A binder to this site on the SPOR domain-containing protein from Acinetobacter faces a mixed surface: strands bearing aliphatic and aromatic side chains, bordered by charged and polar groups in helices and loops. It has to cover nonpolar surface without stranding polar groups away from water.

Target sequence: EKRQAEADKKAAEAKRQAEAEKKAEAEKARELLENGDKKWMVQVALAANQANADAVVSKLRAKGYKVTTSPTSKGIRIMVGPAKDRDTADAARKKITSDSSLNMKSAWVIDWVPLDQR

Starting antibody Fv: VH: EVQLVQSGAEVKKPGESLKISCKGSGYTFTNYLIGWVRQMPGKGLEWMGMIAPRSSDAYYSEKFKVQVTISADKSISTAYLQWSSLKASDTAMYYCARLDIDRLGAMDYWGQGTLVTVSS VL: DIVMTQTPLSLSVTPGQPASISCRSSQSSLNNLFAIIVHWYLQKPGQSPQLLIYEIDDRYSGVPDRFSGSGSGTDFTLKISRVEAEDVGVYYCMQGLQSLLTFGQGTKVEIK

Structure prediction before any mutation:
Amino acid sequence: EKRQAEADKKAAEAKRQAEAEKKAEAEKARELLENGDKKWMVQVALAANQANADAVVSKLRAKGYKVTTSPTSKGIRIMVGPAKDRDTADAARKKITSDSSLNMKSAWVIDWVPLDQR
Amino acid sequence: EVQLVQSGAEVKKPGESLKISCKGSGYTFTNYLIGWVRQMPGKGLEWMGMIAPRSSDAYYSEKFKVQVTISADKSISTAYLQWSSLKASDTAMYYCARLDIDRLGAMDYWGQGTLVTVSS
Amino acid sequence: DIVMTQTPLSLSVTPGQPASISCRSSQSSLNNLFAIIVHWYLQKPGQSPQLLIYEIDDRYSGVPDRFSGSGSGTDFTLKISRVEAEDVGVYYCMQGLQSLLTFGQGTKVEIK
């Protein structure tokens, strides 16, 4: 019985590992289907409230940036993009962080994902 | 498994140069920033700076901006912290840490630390 | 730059009792429209720091639920509902969005 229980435990672990690999492969396949349209964002700031977010968005749009916002429980993420690849997003980040009139020194590149999946 | 492995302890004399390393594994190195943190003996943590390995852009605390150079070689998943001329006051433990951008700059994995001793 | 000030700097707690650590940020003079986000770390004796709480109140993987974070604006708090012997060490807050990154001074927690 102990040998059977150990064999069952090993089989269950192998099955979980195989399921995890299938999940990872399915997630990779989904990402590959989206890679032709994969987009990268520059997270510029987290605004404390909607009024603050609107002010930041106006500032960025006046400079010609495409701006997306994403509400969170901690504030409103303000992102510039999307960009088609990470190098393009990084160039935008550099432009934003170097523009002293924006005062946005902590801009960060993040992966593009739909808001409801984050 | 995500790991950050730092180079070994160093004993140096004032005026010598030093470059310590932090090698990341178990994740896509260029998707995260690497930060450097100093802890002087018996003192708290101090953020020194960070690097984006994809672009090689380094960002520094004003305190450390002219004292160290932060760099990375993404082809070997390694970040570096470097002094051109060490001082006795540089005696400290130095940590590297991975910055999680999706967690708004949280440092979720830390290296084991590199003890640097600078004395006579 | 944002300065993070922790209180108390040292805390001696009877096992099983609660502990509370405060972290206060200065306001950034550069851009007051942004939220301040705080993360919490524990450095146990002889170890590297470890992430406990990220984004003010989200518990990192593997962290017991006796640890909780809260706060908004410039005032943030880490609470330990029942301190255990394994919780000894130095607790640090850190901010990471308004101005690069800044640690607080640390709060040493001991068992008495």

All structures and binding outcomes described here are computed, not measured. Binder residues carry HC or LC for the heavy or light chain and are numbered sequentially along each; unprefixed residues belong to the target. Each variant is compared with the reference, the best design so far.

Changing L to F at LC position 97 leaves predicted affinity flat. In CDR-L3, leucine only grazes Q43, S106 and W108, whereas phenylalanine rests against Q43, A45 and L46. The added packing brings no evident benefit, and leucine stays.

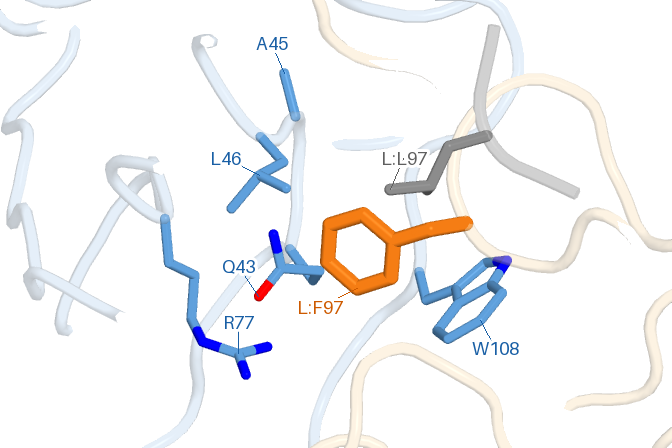
L to F at LC position 97, with the old side chain gray, the new one orange, and target Q43, A45, L46, R77 and W108 blue. In every panel, a dashed line is a polar contact in that particular model; some don't hold up in repeat predictions, and the text doesn't count them.

The variant with E to Y at LC position 55 shows far poorer predicted binding. This CDR-L2 glutamate has a backbone hydrogen bond to K74, which also forms salt bridges with LC D57 and LC D58. Tyrosine cannot be placed reliably; a bulky neutral ring may disrupt the acidic cluster around the lysine.

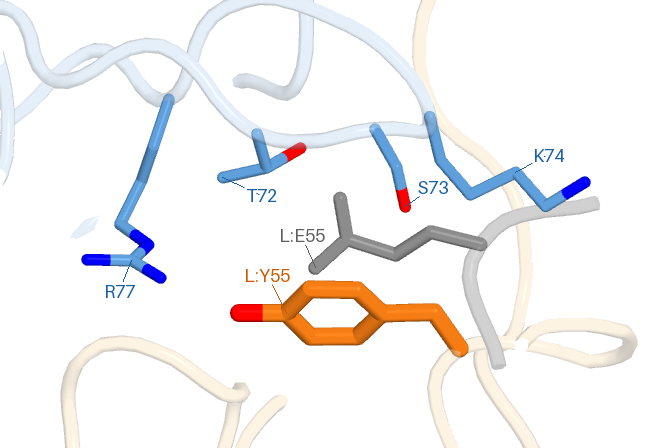
E to Y at LC position 55, with target T72, S73, K74 and R77.

Carrying Y to K at HC position 59, the binder is impaired in modelled binding relative to the reference. The CDR-H2 tyrosine only brushes R93. Lysine hydrogen-bonds to the backbone of K105 and S106 and lies against W108, as HC A52 now does too. These added contacts do not explain the decline.

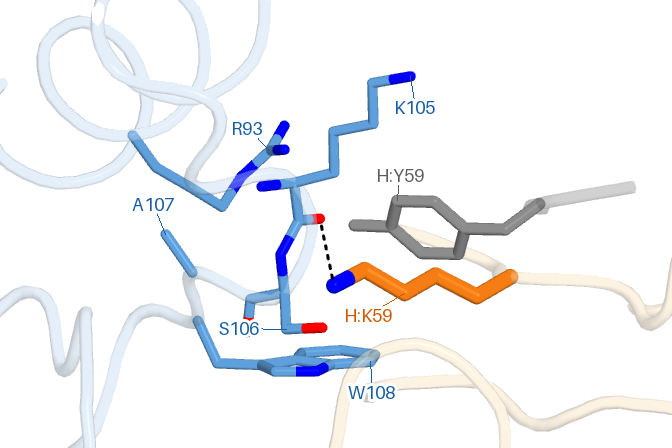
Y to K at HC position 59, with target R93, K105, S106 and W108.

If A changes to I at LC position 35, the complex is expected to form less readily. This CDR-L1 alanine pairs its backbone with that of L46 and fits against L46 and A48. The isoleucine variant has an uncertain pose, perhaps because a branched side chain obstructs so close an approach.

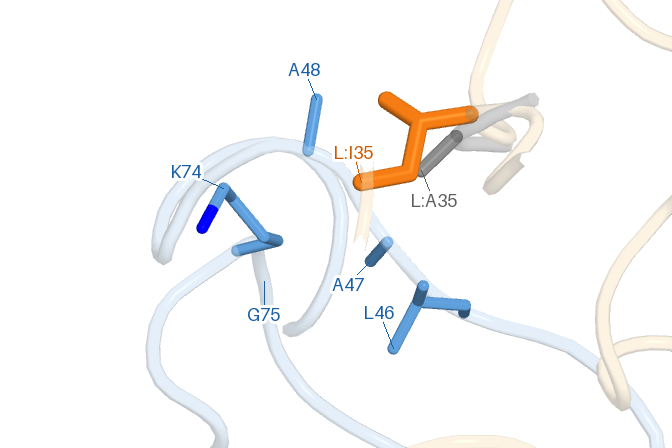
A to I at LC position 35, with target L46, A47, A48 and K74.

For D to T at HC position 57, predicted binding is steady. The CDR-H2 aspartate sits near the like charge of D90; threonine removes that pairing and hydrogen-bonds to R86. Relieving the repulsion is apparently not enough, and the change is not kept.

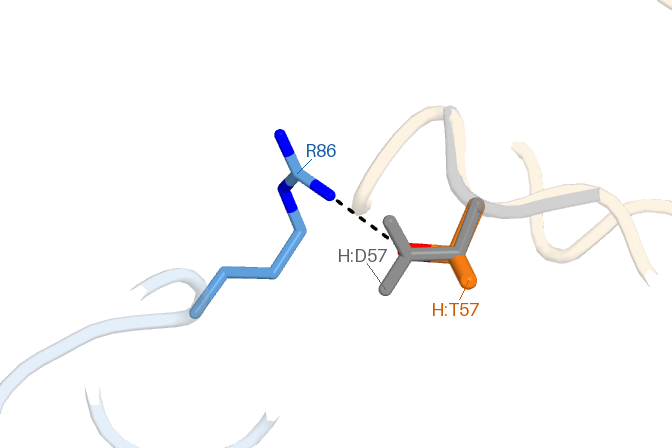
D to T at HC position 57, with target R86 and the old binder overlaid on the new pose.

With N to F at HC position 31, computed affinity is flat. The CDR-H1 asparagine has no stable partner, while phenylalanine meets R30 and E34 and makes a backbone hydrogen bond to R30. HC Y32 also reaches R30, and salt bridges join HC R54 to E34 and HC D102 to R30. Why these additions yield nothing is unclear, and asparagine remains.

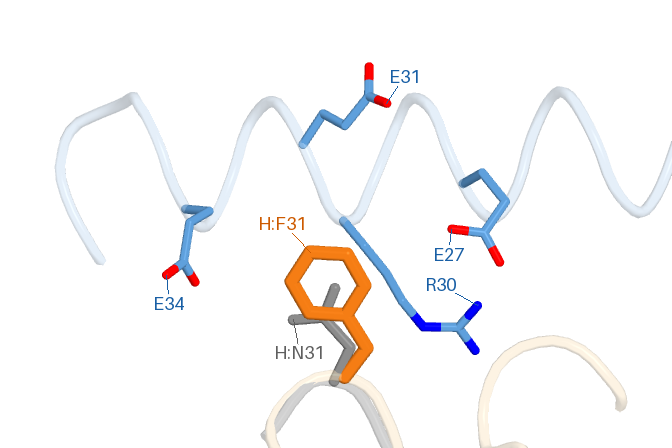
N to F at HC position 31, with target R30 and E34 and the old binder overlaid on the new pose.

The variant with I to G at HC position 101 shows much poorer modelled binding. From CDR-H3, isoleucine covers W108 and I110; with glycine, no dependable pose emerges. Losing that nonpolar cover, and possibly loosening the loop, could account for the drop.

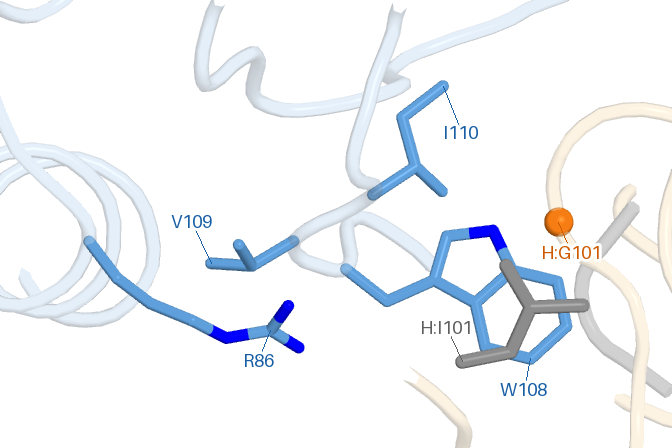
I to G at HC position 101, with target R86, W108, V109 and I110.

Carrying L to D at HC position 104, the binder is predicted to bind less well than the reference. This CDR-H3 leucine leans on L46, whereas the placement of aspartate is uncertain. A carboxylate is probably costly to bury beside a hydrocarbon side chain.

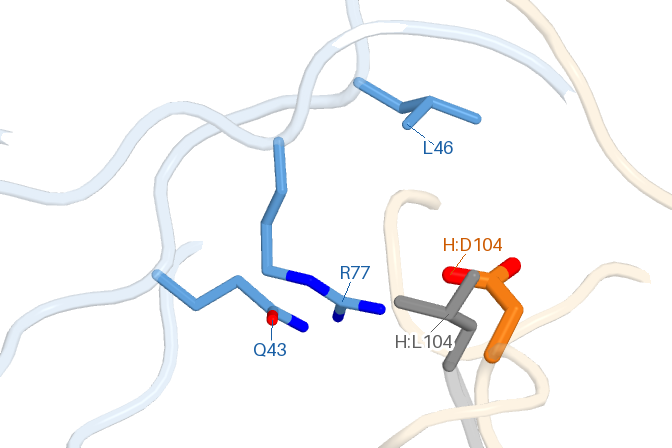
L to D at HC position 104, with target Q43, L46 and R77.

If D changes to I at HC position 57, the complex is predicted to form far more readily. In place of an acid near D90, isoleucine nestles against R86, D90 and V109. Since threonine also removes the charge without benefit, nonpolar packing is the likelier source of the gain. This variant becomes the reference.

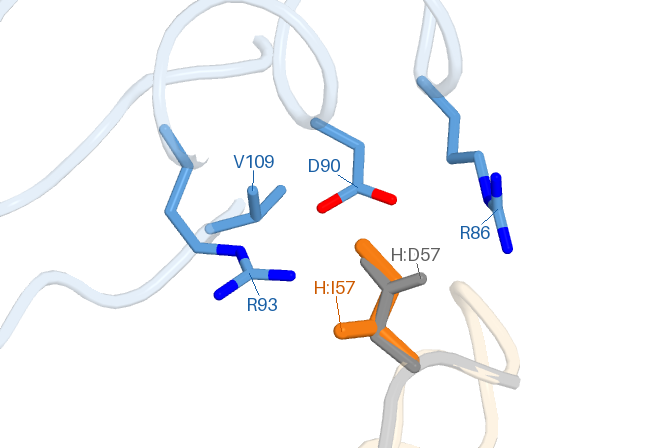
D to I at HC position 57, with target R86, D90, R93 and V109 and the old binder overlaid on the new pose.

For Q to G at LC position 98, computed binding is higher. Glutamine only skims S106, and glycine makes similarly marginal contact with S106 and W108. Its CDR-L3 neighbours shift, however: LC L97 and LC S99 gain hydrogen bonds to S106 involving the backbone, while LC L97 gives up packing against W108. Glycine plausibly lets the loop settle against the target's main chain. The change joins HC I57 in the reference.

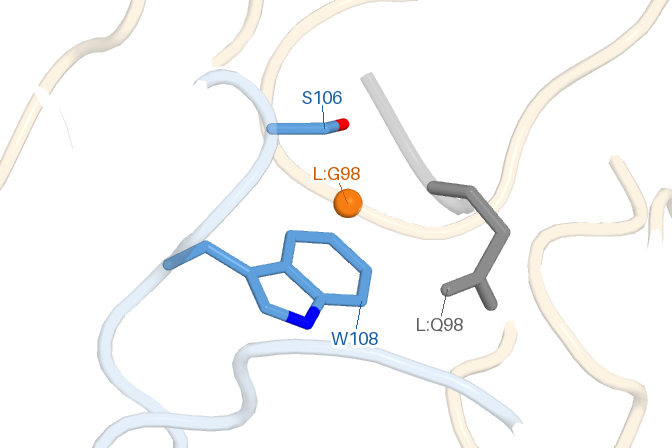
Q to G at LC position 98, with target S106 and W108 and the old binder overlaid on the new pose.

Changing G to I at LC position 98 sends predicted affinity down. Like glycine, isoleucine scarcely meets S106, but LC S99 loses its hydrogen bonds to the S106 backbone and HC L33 comes off W108. As both glutamine and isoleucine trail glycine, this position seems to need flexibility or room.

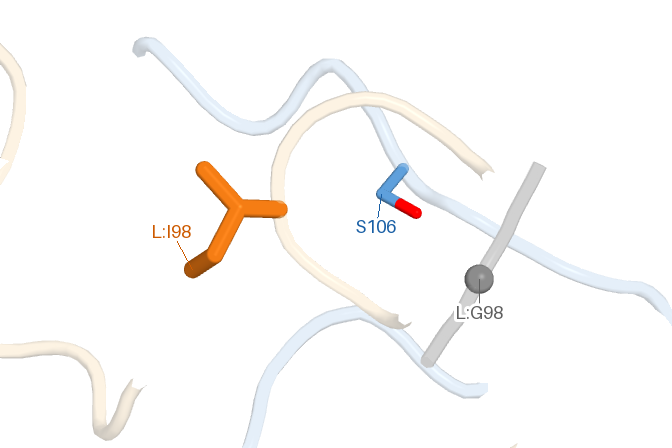
G to I at LC position 98, with target S106 and the old binder overlaid on the new pose.

The variant with I to W at HC position 57 shows poorer predicted binding. Tryptophan keeps R86 and V109 as partners but trades D90 for W40. HC D102 gains contact with L115, and HC L104 with L46 and T72. Meanwhile, hydrogen bonds from HC N31 to K38 and HC S55 to R86 disappear, as does the packing of HC Y59 against R93. The large ring may displace its neighbours.

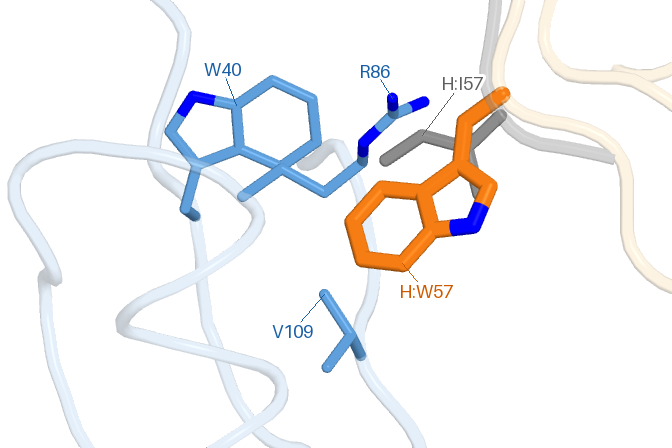
I to W at HC position 57, with target W40, R86 and V109 and the old binder overlaid on the new pose.

Carrying D to N at LC position 58, the binder is unchanged in modelled binding. The CDR-L2 salt bridge to K74 fades to a glancing contact, and LC I37 and LC I56 take over from LC E55 in packing against the lysine. This bridge appears dispensable, perhaps because other acids remain nearby. The reference keeps aspartate.

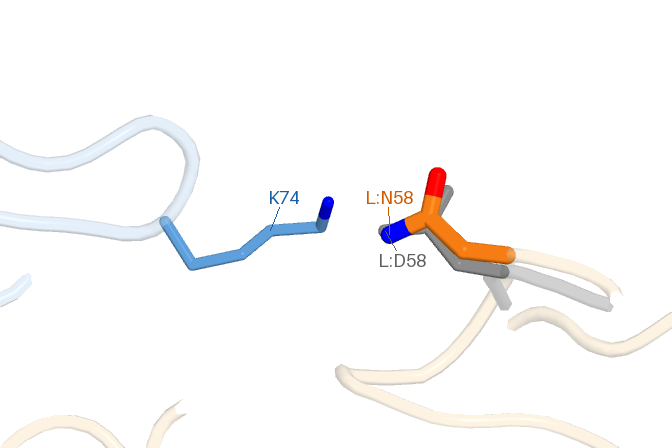
D to N at LC position 58, with target K74.

If S changes to T at LC position 99, the complex is expected to form about as readily. Threonine preserves the backbone hydrogen bonds to S106 but exchanges serine's further bonds to the S106 and A107 main chain for packing against S106 and W108. The effects seem to offset each other, and serine stays.

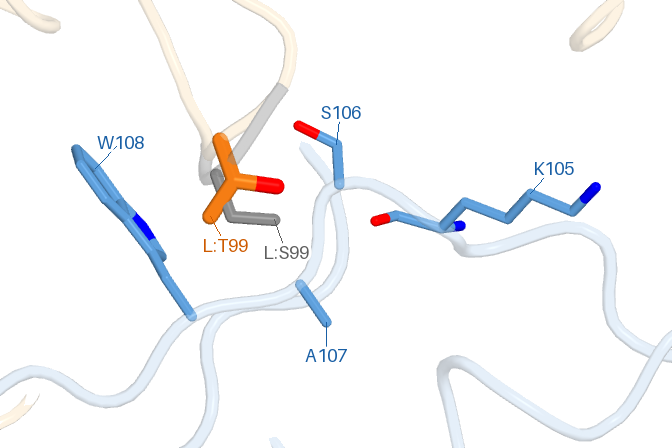
S to T at LC position 99, with target K105, S106, A107 and W108.

The best design overall combines D to I at HC position 57 with Q to G at LC position 98. It is predicted to bind far better than the starting Fv, with a confidently modelled interface.

Final design: VH: EVQLVQSGAEVKKPGESLKISCKGSGYTFTNYLIGWVRQMPGKGLEWMGMIAPRSSIAYYSEKFKVQVTISADKSISTAYLQWSSLKASDTAMYYCARLDIDRLGAMDYWGQGTLVTVSS VL: DIVMTQTPLSLSVTPGQPASISCRSSQSSLNNLFAIIVHWYLQKPGQSPQLLIYEIDDRYSGVPDRFSGSGSGTDFTLKISRVEAEDVGVYYCMQGLGSLLTFGQGTKVEIK

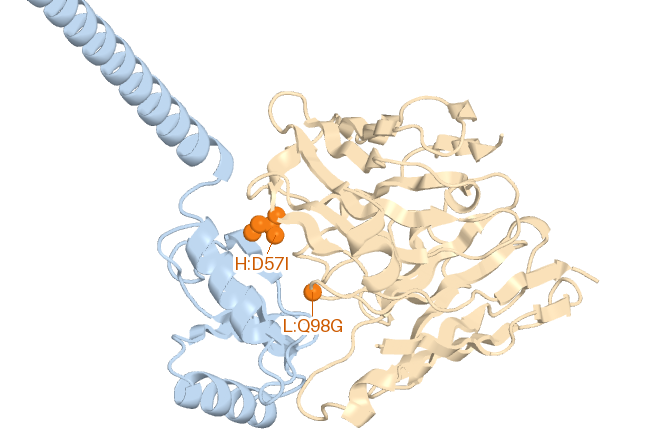
The final complex, with the target pale blue, the binder pale orange, and the changes at HC position 57 and LC position 98 as orange spheres.

The predictions favour nonpolar cover for the target's strands: HC I101 on W108 and I110, HC L33, HC M50 and HC L99 around W108, and LC F34 on A45. HC position 57 does best with a medium-sized aliphatic side chain against R86, D90 and V109. Small residues suit places where the backbones meet, namely alanine at LC position 35, glycine at LC position 98, and serine or threonine at LC position 99. An acidic CDR-L2 complements K74, although LC position 58 tolerates a neutral amide.

The models disfavour tyrosine at LC position 55, isoleucine at LC positions 35 and 98, and, in the heavy chain, tryptophan at 57, lysine at 59, glycine at 101 and aspartate at 104. Added contacts alone are a poor guide to predicted binding, so each change is best judged together with its effect on neighbouring residues.